# A nanobody against a helical face of intraflagellar transport protein 56-like protein

A small alanine, surrounded by aromatic rings and leucines, marks the site studied here. It lies on a helix of an intraflagellar transport protein 56-like protein from Bilateria, and the binder is a 125-residue nanobody.

Target sequence: MGQFFYSAKAFDLLEKIDTNPEYWEGKRGACCGLFQMIVAKKEPKEMIHEIFTLLRNSSNPQTEQIIKVMKNWGKENNVIV

Starting nanobody: QVQLVESGGGLVQAGGSLRLSCAASGRTSSITVMGWFRQAPGKEREFVAAISIRGGSTYYADSVKGRFTISRDNAKNTVYLQMNSLKPEDTAVYYCAALTVARDSSGNLEPSFYWGQGTQVTVSS

Modelled complex:
């Protein structure tokens, strides 16, 4: 697991405990970084499911739009999403 | 840097209770959250409970809600996990965790986890 995954998990926990918009912003950024590592083949593509779980823990209205983009990539790359 | 020392693990019969302690030392002023994770043999480390150091808010995994209580003593930089109604499936190494938050040179939040050595909890049937 790379630093993006652990950073995303840290922000996810912080967001659960405290309503600070910077925690969502941090989680979104870490999840996007992890996704970029998956695209670059530096992380296993199955890690995309961890991203979905972390993003869906938030009530942010952009969550499903972000997930939709990543699902389209997954379908094009033979990842069951 | 933060050092965490757990204590209070052991062997207990199903239905029994244990209380875990975790004392933090070092740069404790940057700690935002403390909590507990656990890892059973052959399984991934899983979240158990957490407490906000300043606000006192708590959060629990569904599998422990109603049975476990996390609490803090900020004067001693110590958190506790009271574990009641223990079940064999609670058997695991329990790790104390601390979460610090700092800003990097670009002003972005940079969280870091610190981990204790772990304490074994074994629940016999």
């Amino acid at each position: 697991m790379g630093q993006f995954f652990y950073s995303a998990k840290a922000f996810d926990l912080l967001e659960k405990i405290d309503t600070n918009p910077e925690y969502w912003e941090g989680k979104r950024g870490a999840c996007c970084g992890l996704f970029q590592m998956i695209v670059a083949k530096k992380e296993p593509k199955e890690m995309i499911h961890e991203i979905f779980t972390l993003l869906r823990n938030s009530s942010n209205p952009q969550t499903e739009q972000i997930i939709k983009v990543m699902k389209n990539w997954g379908k094009e790359n033979n990842v069951i999403v | 840097q933060v050092q965490l020392v757990e204590s209070g693990g052991g062997l207990v019969q199903a239905g029994g209770s244990l209380r875990l302690s975790c004392a933090a030392s070092g740069r404790t002023s940057s700690i935002t959250v403390m909590g507990w994770f656990r890892q059973a043999p052959g399984k991934e480390r899983e979240f158990v409970a957490a407490i906000s150091i300043r606000g006192g808010s708590t959060y629990y995994a569904d599998s422990v809600k109603g049975r476990f209580t996390i609490s803090r003593d900020n004067a001693k930089n110590t958190v506790y996990l009271q574990m009641n109604s223990l079940k064999p499936e609670d058997t695991a190494v329990y790790y104390c965790a601390a979460l610090t938050v700092a800003r990097d040179s670009s002003g972005n939040l940079e969280p870091s986890f610190y981990w204790g050595q772990g304490t074994q909890v074994t629940v016999s049937s």

Numbering runs sequentially along each chain and follows no antibody scheme. The target's alanine is A10, in a largely hydrophobic helical stretch with Y6, F11, L13, L14 and I17. A loop carrying D18 then leads to E22 and Y23.

Every structure and outcome below comes from computation, with no assay behind it. Each candidate carries one or two mutations in the binder and is compared with the baseline, the best design up to that point.

## CDR3 and its CDR2 neighbours

The first candidate combines S52->V in CDR2 with L99->V in CDR3. In the starting design, S52 grazes the target's I17, while L99 rests against its A10 and L14. Predicted affinity falls sharply, and no reliable binding mode emerges. Valine may be too short at 99 or awkwardly branched at 52, but the pair cannot separate these explanations.

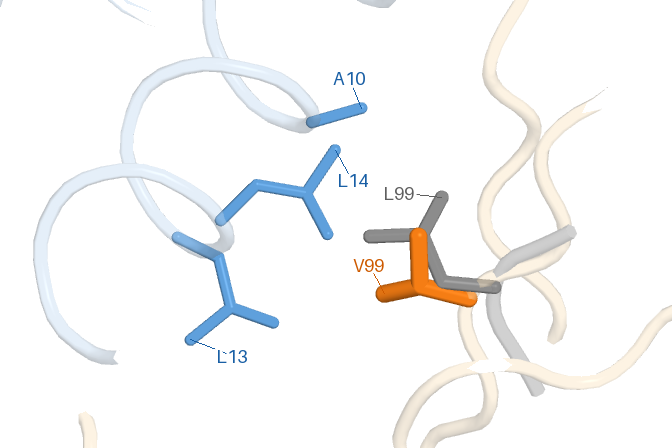
L99->V beside target A10, L13 and L14, with the old side chain in gray, the new one in orange and the target's residues in blue. Each close-up shows one of several predicted models, with close polar atoms joined by dashes; the text goes by what most predictions agree on, which may be fewer bonds.

R103->H and L109->N both alter CDR3, where R103 forms a salt bridge with the target's E22 and L109 lies against its F11, E22 and Y23. The calculation strongly disfavors the pair and cannot place the nanobody with confidence. Histidine is shorter than arginine and mostly uncharged, and asparagine is a polar partner for aromatic rings, so either could be responsible.

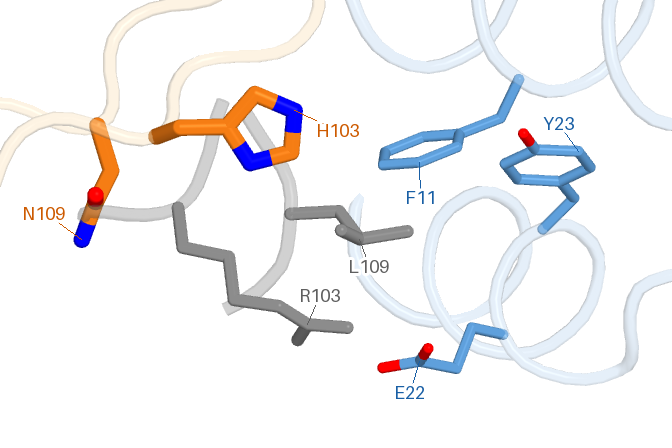
L109->N and R103->H near target F11, E22 and Y23, with the variant laid onto the earlier design's pose.

The next candidate pairs Y59->D with L109->K, replacing a CDR2 tyrosine that leans on the target's K16 and the leucine beside its F11 and Y23. It is expected to be a much weaker binder, with no dependable pose. Each new charge could in principle complement a target residue, K16 or E22, but both come at the expense of hydrophobic surface.

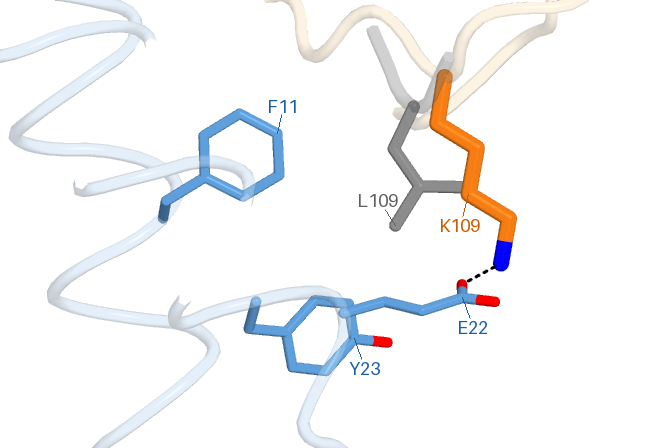
L109->K with target F11, E22 and Y23.

S106->Y enlarges a CDR3 residue that has no persistent contact with the target. Predicted affinity is essentially unchanged. The tyrosine finds no lasting partner either, which suggests that this position lies outside the interface.

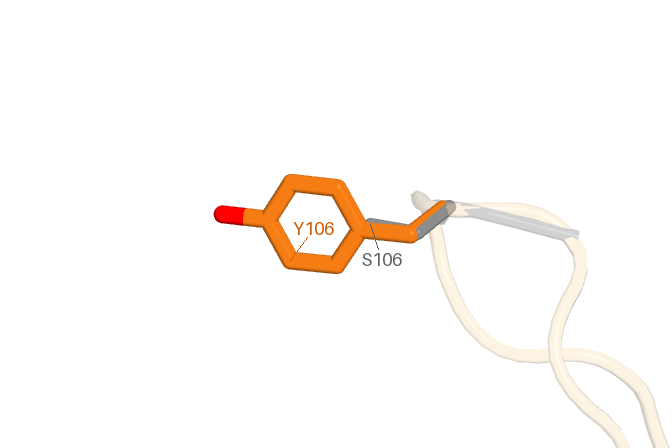
S106->Y, with no target residue close enough to be drawn.

F113->E puts a carboxylate in place of the CDR3 ring that covers the target's A10 and L13. The modelled interface deteriorates severely, leaving no trustworthy arrangement of the chains. Although the target's K9 is nearby, the likely cost is the loss of a broad nonpolar cover for the helix.

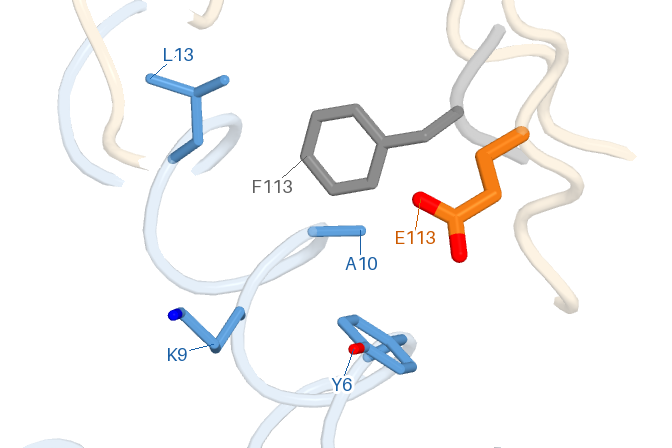
F113->E among target Y6, K9, A10 and L13.

L109->K now appears alone, again removing the leucine that meets the target's F11, E22 and Y23. Predicted affinity drops steeply and the pose is uncertain. This mutation is therefore enough to produce a loss like that of the earlier pair, and the effect of Y59->D remains unknown. The aromatic patch probably accepts a charged group poorly, even with E22 alongside.

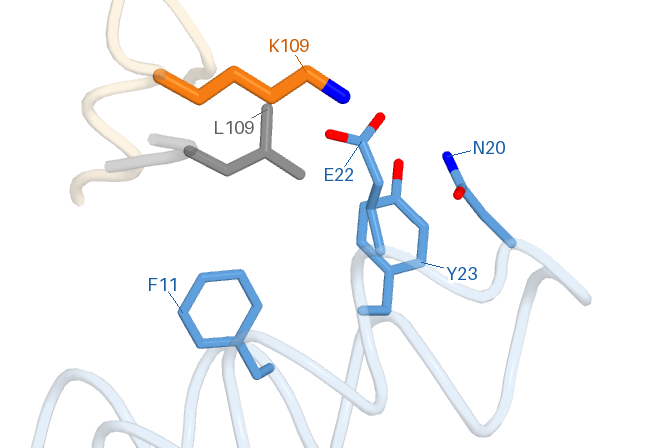
L109->K near target F11, N20, E22 and Y23, with the variant laid onto the earlier design's pose.

F113->I exchanges the ring over the target's A10 and L13 for a branched aliphatic side chain. This candidate is heavily disfavored by the calculation, which settles on no convincing complex. Taken with the glutamate result, it implies that hydrophobicity is insufficient here and that the reach or flat face of a ring matters.

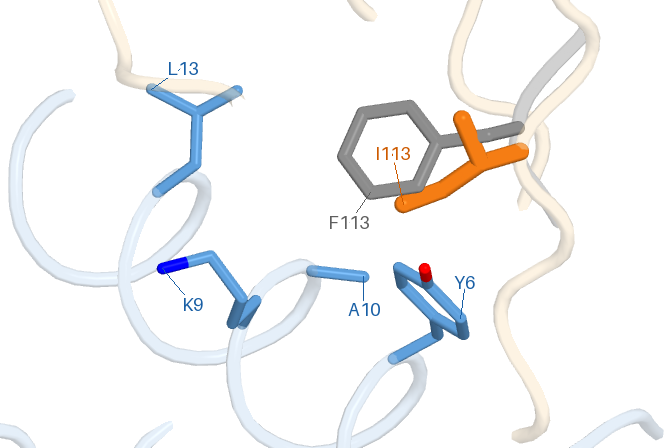
F113->I among target Y6, K9, A10 and L13.

## The surface around target L14 and I17

S52->K and V101->P change the serine at the edge of the target's I17 and a CDR3 valine that sits on its L14. A far weaker binder is expected. The nanobody adopts a different pose, in which K52 forms a salt bridge with the target's D18 and P101 only brushes its E22. Proline may distort the loop, or lysine may draw the binder out of position. Either way, the new ion pair does not compensate.

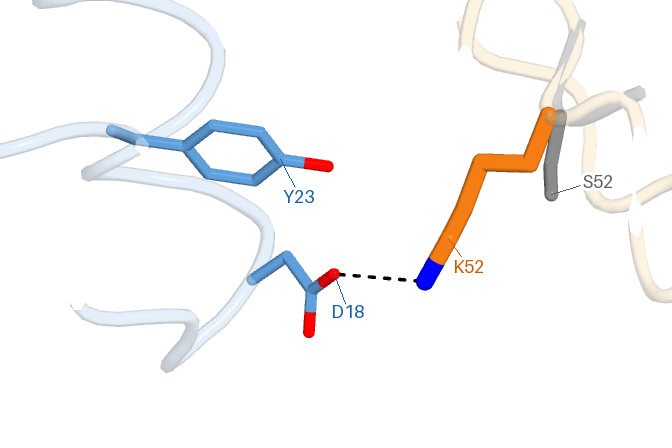
S52->K with target D18 and Y23, with the old binder laid onto the new pose.

Another candidate joins S52->N, at the serine skimming the target's I17, to L99->I, at the leucine on its A10 and L14. The calculation shows no clear preference, so the baseline stands. N52 settles against I17, the binder's S57 hydrogen-bonds to that residue's backbone, and I99 adds the target's L13 to its partners. Meanwhile the binder's F113 moves from L13 to K9, so the gains may be offset by rearrangement.

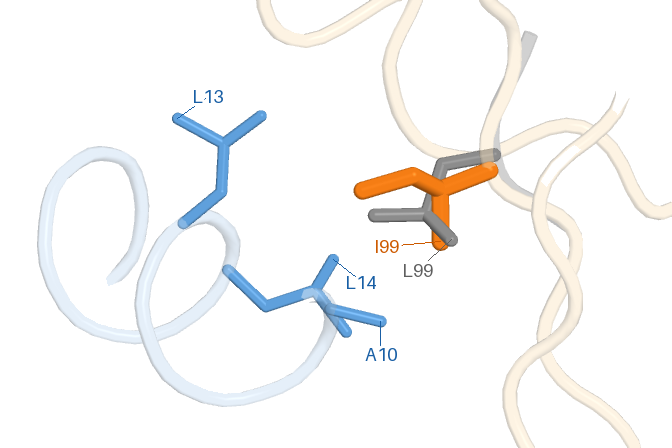
L99->I against target A10, L13 and L14.

S52->N is then combined with L99->V, at the same positions facing the target's I17, A10 and L14. Predicted affinity falls. N52 again meets I17, but V99 reaches only L14, and new contacts from the binder's V33 to L13 and F113 to K9 do not make up the difference. This candidate differs from the previous one only at 99, so valine is the poorer residue there, probably because it is too short to span the helix face.

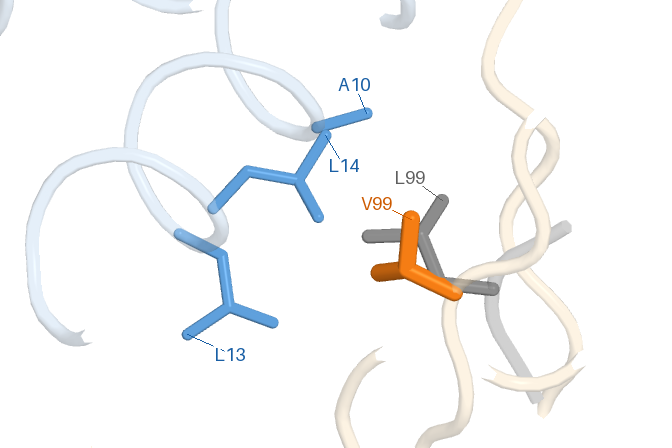
L99->V against target A10, L13 and L14.

L99->I with V101->I alters two CDR3 residues that share the target's L14, the former also touching A10. The modelled interface is about as good as the baseline's. I99 extends to the target's L13 and I101 to its Y23, while the binder's F113 gives up L13. As before, contact with L13 seems to be handed from one residue to another.

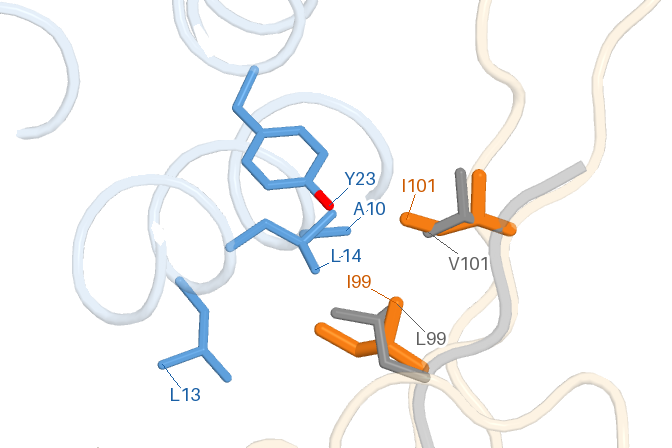
L99->I and V101->I with target A10, L13, L14 and Y23.

S52->T adds a methyl group to the serine that lightly touches the target's I17. The candidate is disfavored by the calculation. T52 and the binder's Y59 both now lie against I17, and its W115 reaches the target's Y6, so the contacts do not explain the loss. Branching close to the backbone may suit position 52 poorly, which would also fit the earlier valine.

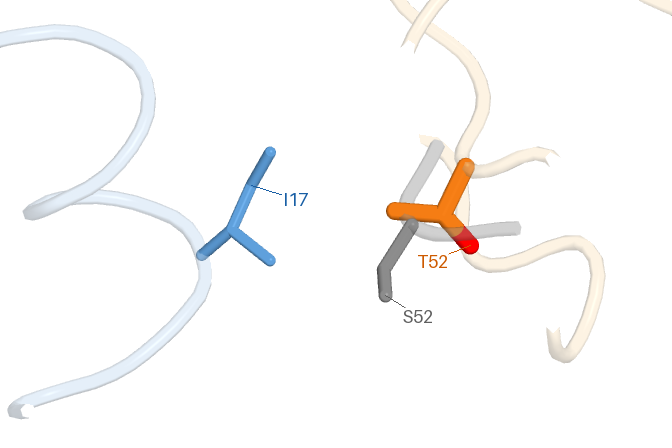
S52->T beside target I17.

## The aromatic patches and the CDR2 rim

F113->W enlarges the ring lying over the target's A10 and L13. Predicted affinity rises, and this candidate becomes the baseline. W113 keeps both partners, lies against the target's Y6 and hydrogen-bonds to its backbone, while the binder's P111 gains contact with S7. The small A10 plausibly leaves room for a broad ring, and the indole offers an NH donor that phenylalanine, isoleucine and glutamate all lack.

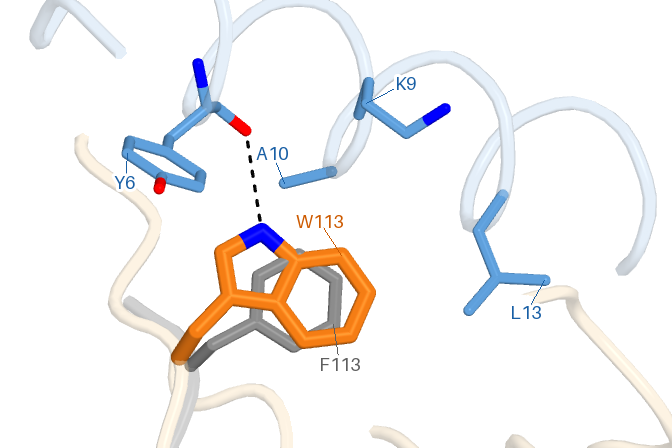
F113->W among target Y6, K9, A10 and L13.

With W113 in place, L109->Y introduces a ring where leucine meets the target's F11, E22 and Y23. The modelled interface deteriorates. Y109 retains those partners and adds a hydrogen bond to the target's N20, so no missing contact accounts for the result. A rigid ring may fit this patch less comfortably than leucine.

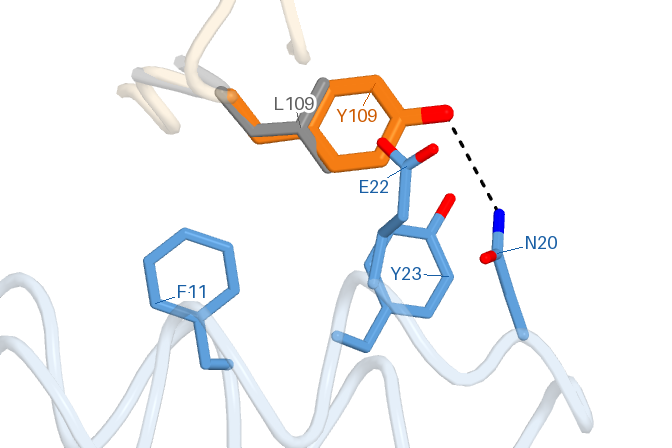
L109->Y with target F11, N20, E22 and Y23.

S57->N lengthens a CDR2 residue that makes only glancing contact with the target's I17. Predicted affinity holds level, and the mutation is not retained. N57 hydrogen-bonds to the backbone of I17, but at the rim such a bond may do little more than replace one with water.

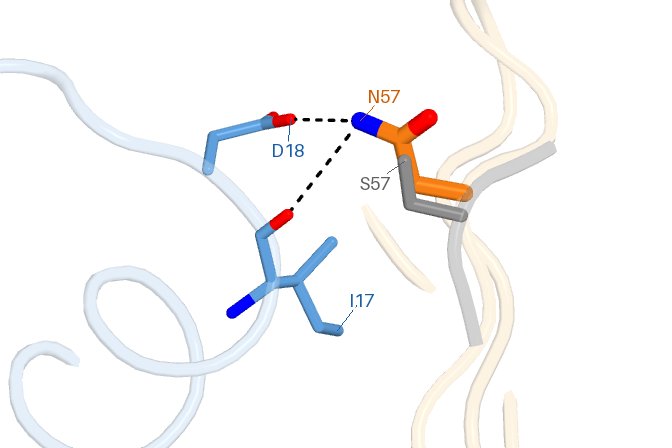
S57->N near target I17 and D18.

Y59->N and L109->F replace the tyrosine on the target's K16 and the leucine on its F11, E22 and Y23. The result is expected to be a weaker binder. N59 touches both K16 and I17, and F109 keeps the leucine's partners. A poor fit for rings at 109 would agree with the tyrosine candidate, although losing the ring at 59 could equally be the cause.

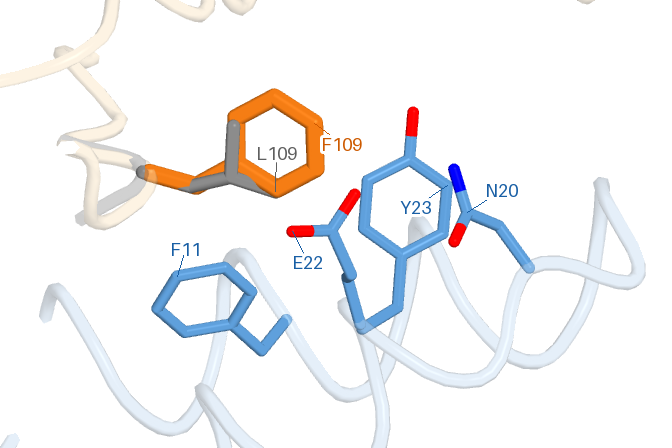
L109->F with target F11, N20, E22 and Y23.

## The middle of the helix face

V33->A shortens a CDR1 residue resting on the target's I17, and L99->I reshapes the leucine on its A10 and L14. The calculation favors the pair, which joins W113 in a new baseline. A33 only skims L14 and I17, while I99 spans A10, L13 and L14. Elsewhere in the binder, S52 gains a hydrogen bond to the target's D18, W113 reaches its K9, and V101 leaves its L14.

The smaller residue at 33 may let the helix settle differently against the nanobody. Neither mutation can take the credit alone, since the earlier I99 candidates carried other partner mutations and lacked W113.

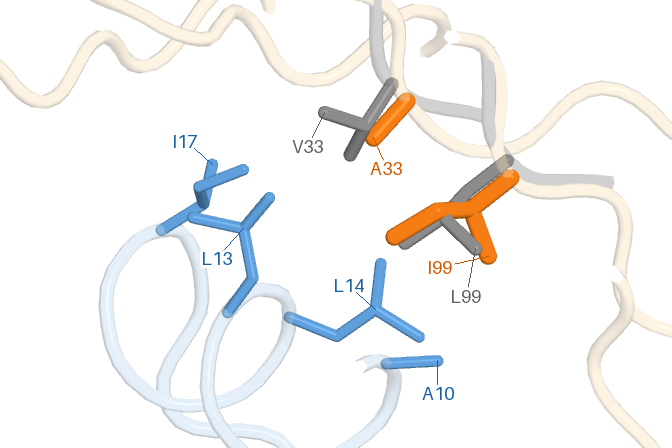
L99->I and V33->A with target A10, L13, L14 and I17.

S52->N and G55->S modify CDR2, where S52 now hydrogen-bonds to the target's D18 and G55 has no regular partner. The calculation rates the candidate about even with the baseline, which is kept. N52 preserves the bond to D18, lies against the target's I17 and bonds to its backbone, while S55 just grazes I17. Extra polar contacts on this edge again appear to add little.

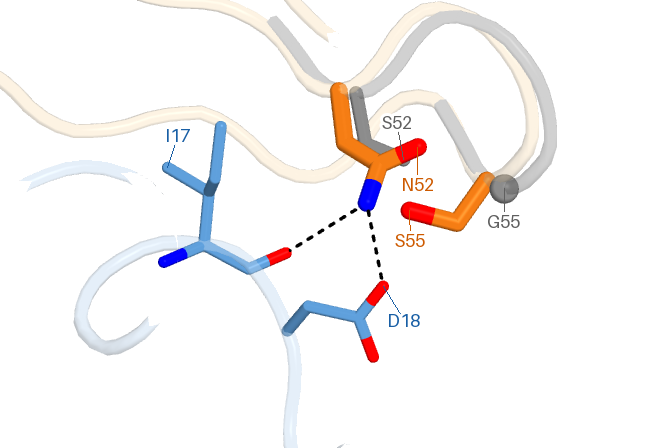
S52->N and G55->S near target I17 and D18.

I99->M substitutes a long, flexible side chain for the isoleucine across the target's A10, L13 and L14. Predicted affinity falls a long way. M99 keeps A10 and L14 but misses L13. The binder's T32 also loses L14, and W113 loses both K9 and its hydrogen bond to Y6. Methionine's length probably disturbs the neighbouring packing, so this position seems to need a particular shape as well as hydrophobicity.

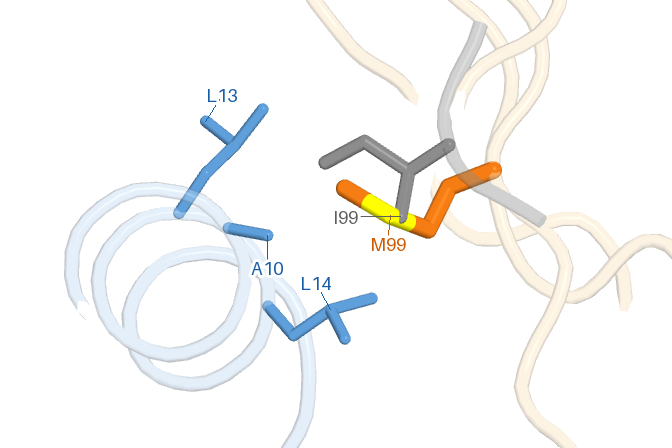
I99->M against target A10, L13 and L14.

## What the target asks of a binder

The best design carries V33->A, L99->I and F113->W. It is expected to be a much stronger binder than the starting nanobody, and its interface is modelled with confidence.

Final nanobody: QVQLVESGGGLVQAGGSLRLSCAASGRTSSITAMGWFRQAPGKEREFVAAISIRGGSTYYADSVKGRFTISRDNAKNTVYLQMNSLKPEDTAVYYCAAITVARDSSGNLEPSWYWGQGTQVTVSS

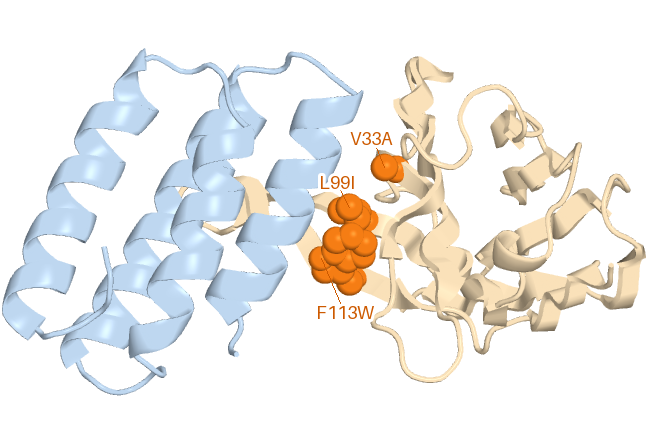
The whole final complex, with the target in pale blue, the binder in pale orange and the side chains that differ from the start as orange spheres.

The predictions favor a closely fitted hydrophobic surface built mainly from CDR3. Binder position 113 calls for a large aromatic residue, preferably tryptophan, covering the target's A10 and L13 and bonding to the backbone of Y6. Position 99 suits isoleucine or leucine over A10 and L14, with isoleucine accompanied by alanine at 33 in the best design. At 109, leucine is the preferred partner for the target's F11 and Y23 among the residues tried.

The binder's T32, F47, A50 and P111 complete the packing, though none was varied. At the rim, its R103 pairs with the target's E22 and Y59 lies along K16 and I17, but both were changed only alongside position 109, so their separate worth is unknown. Serine at 52 is sufficient to bond to the target's D18.

The calculations argue against lysine or tyrosine at 109, glutamate or isoleucine at 113, valine or methionine at 99, and threonine at 52. Additional hydrogen bonds at the rim bring no clear predicted benefit unaided, and the predictions give priority to side chains of the right size and shape on the helix face.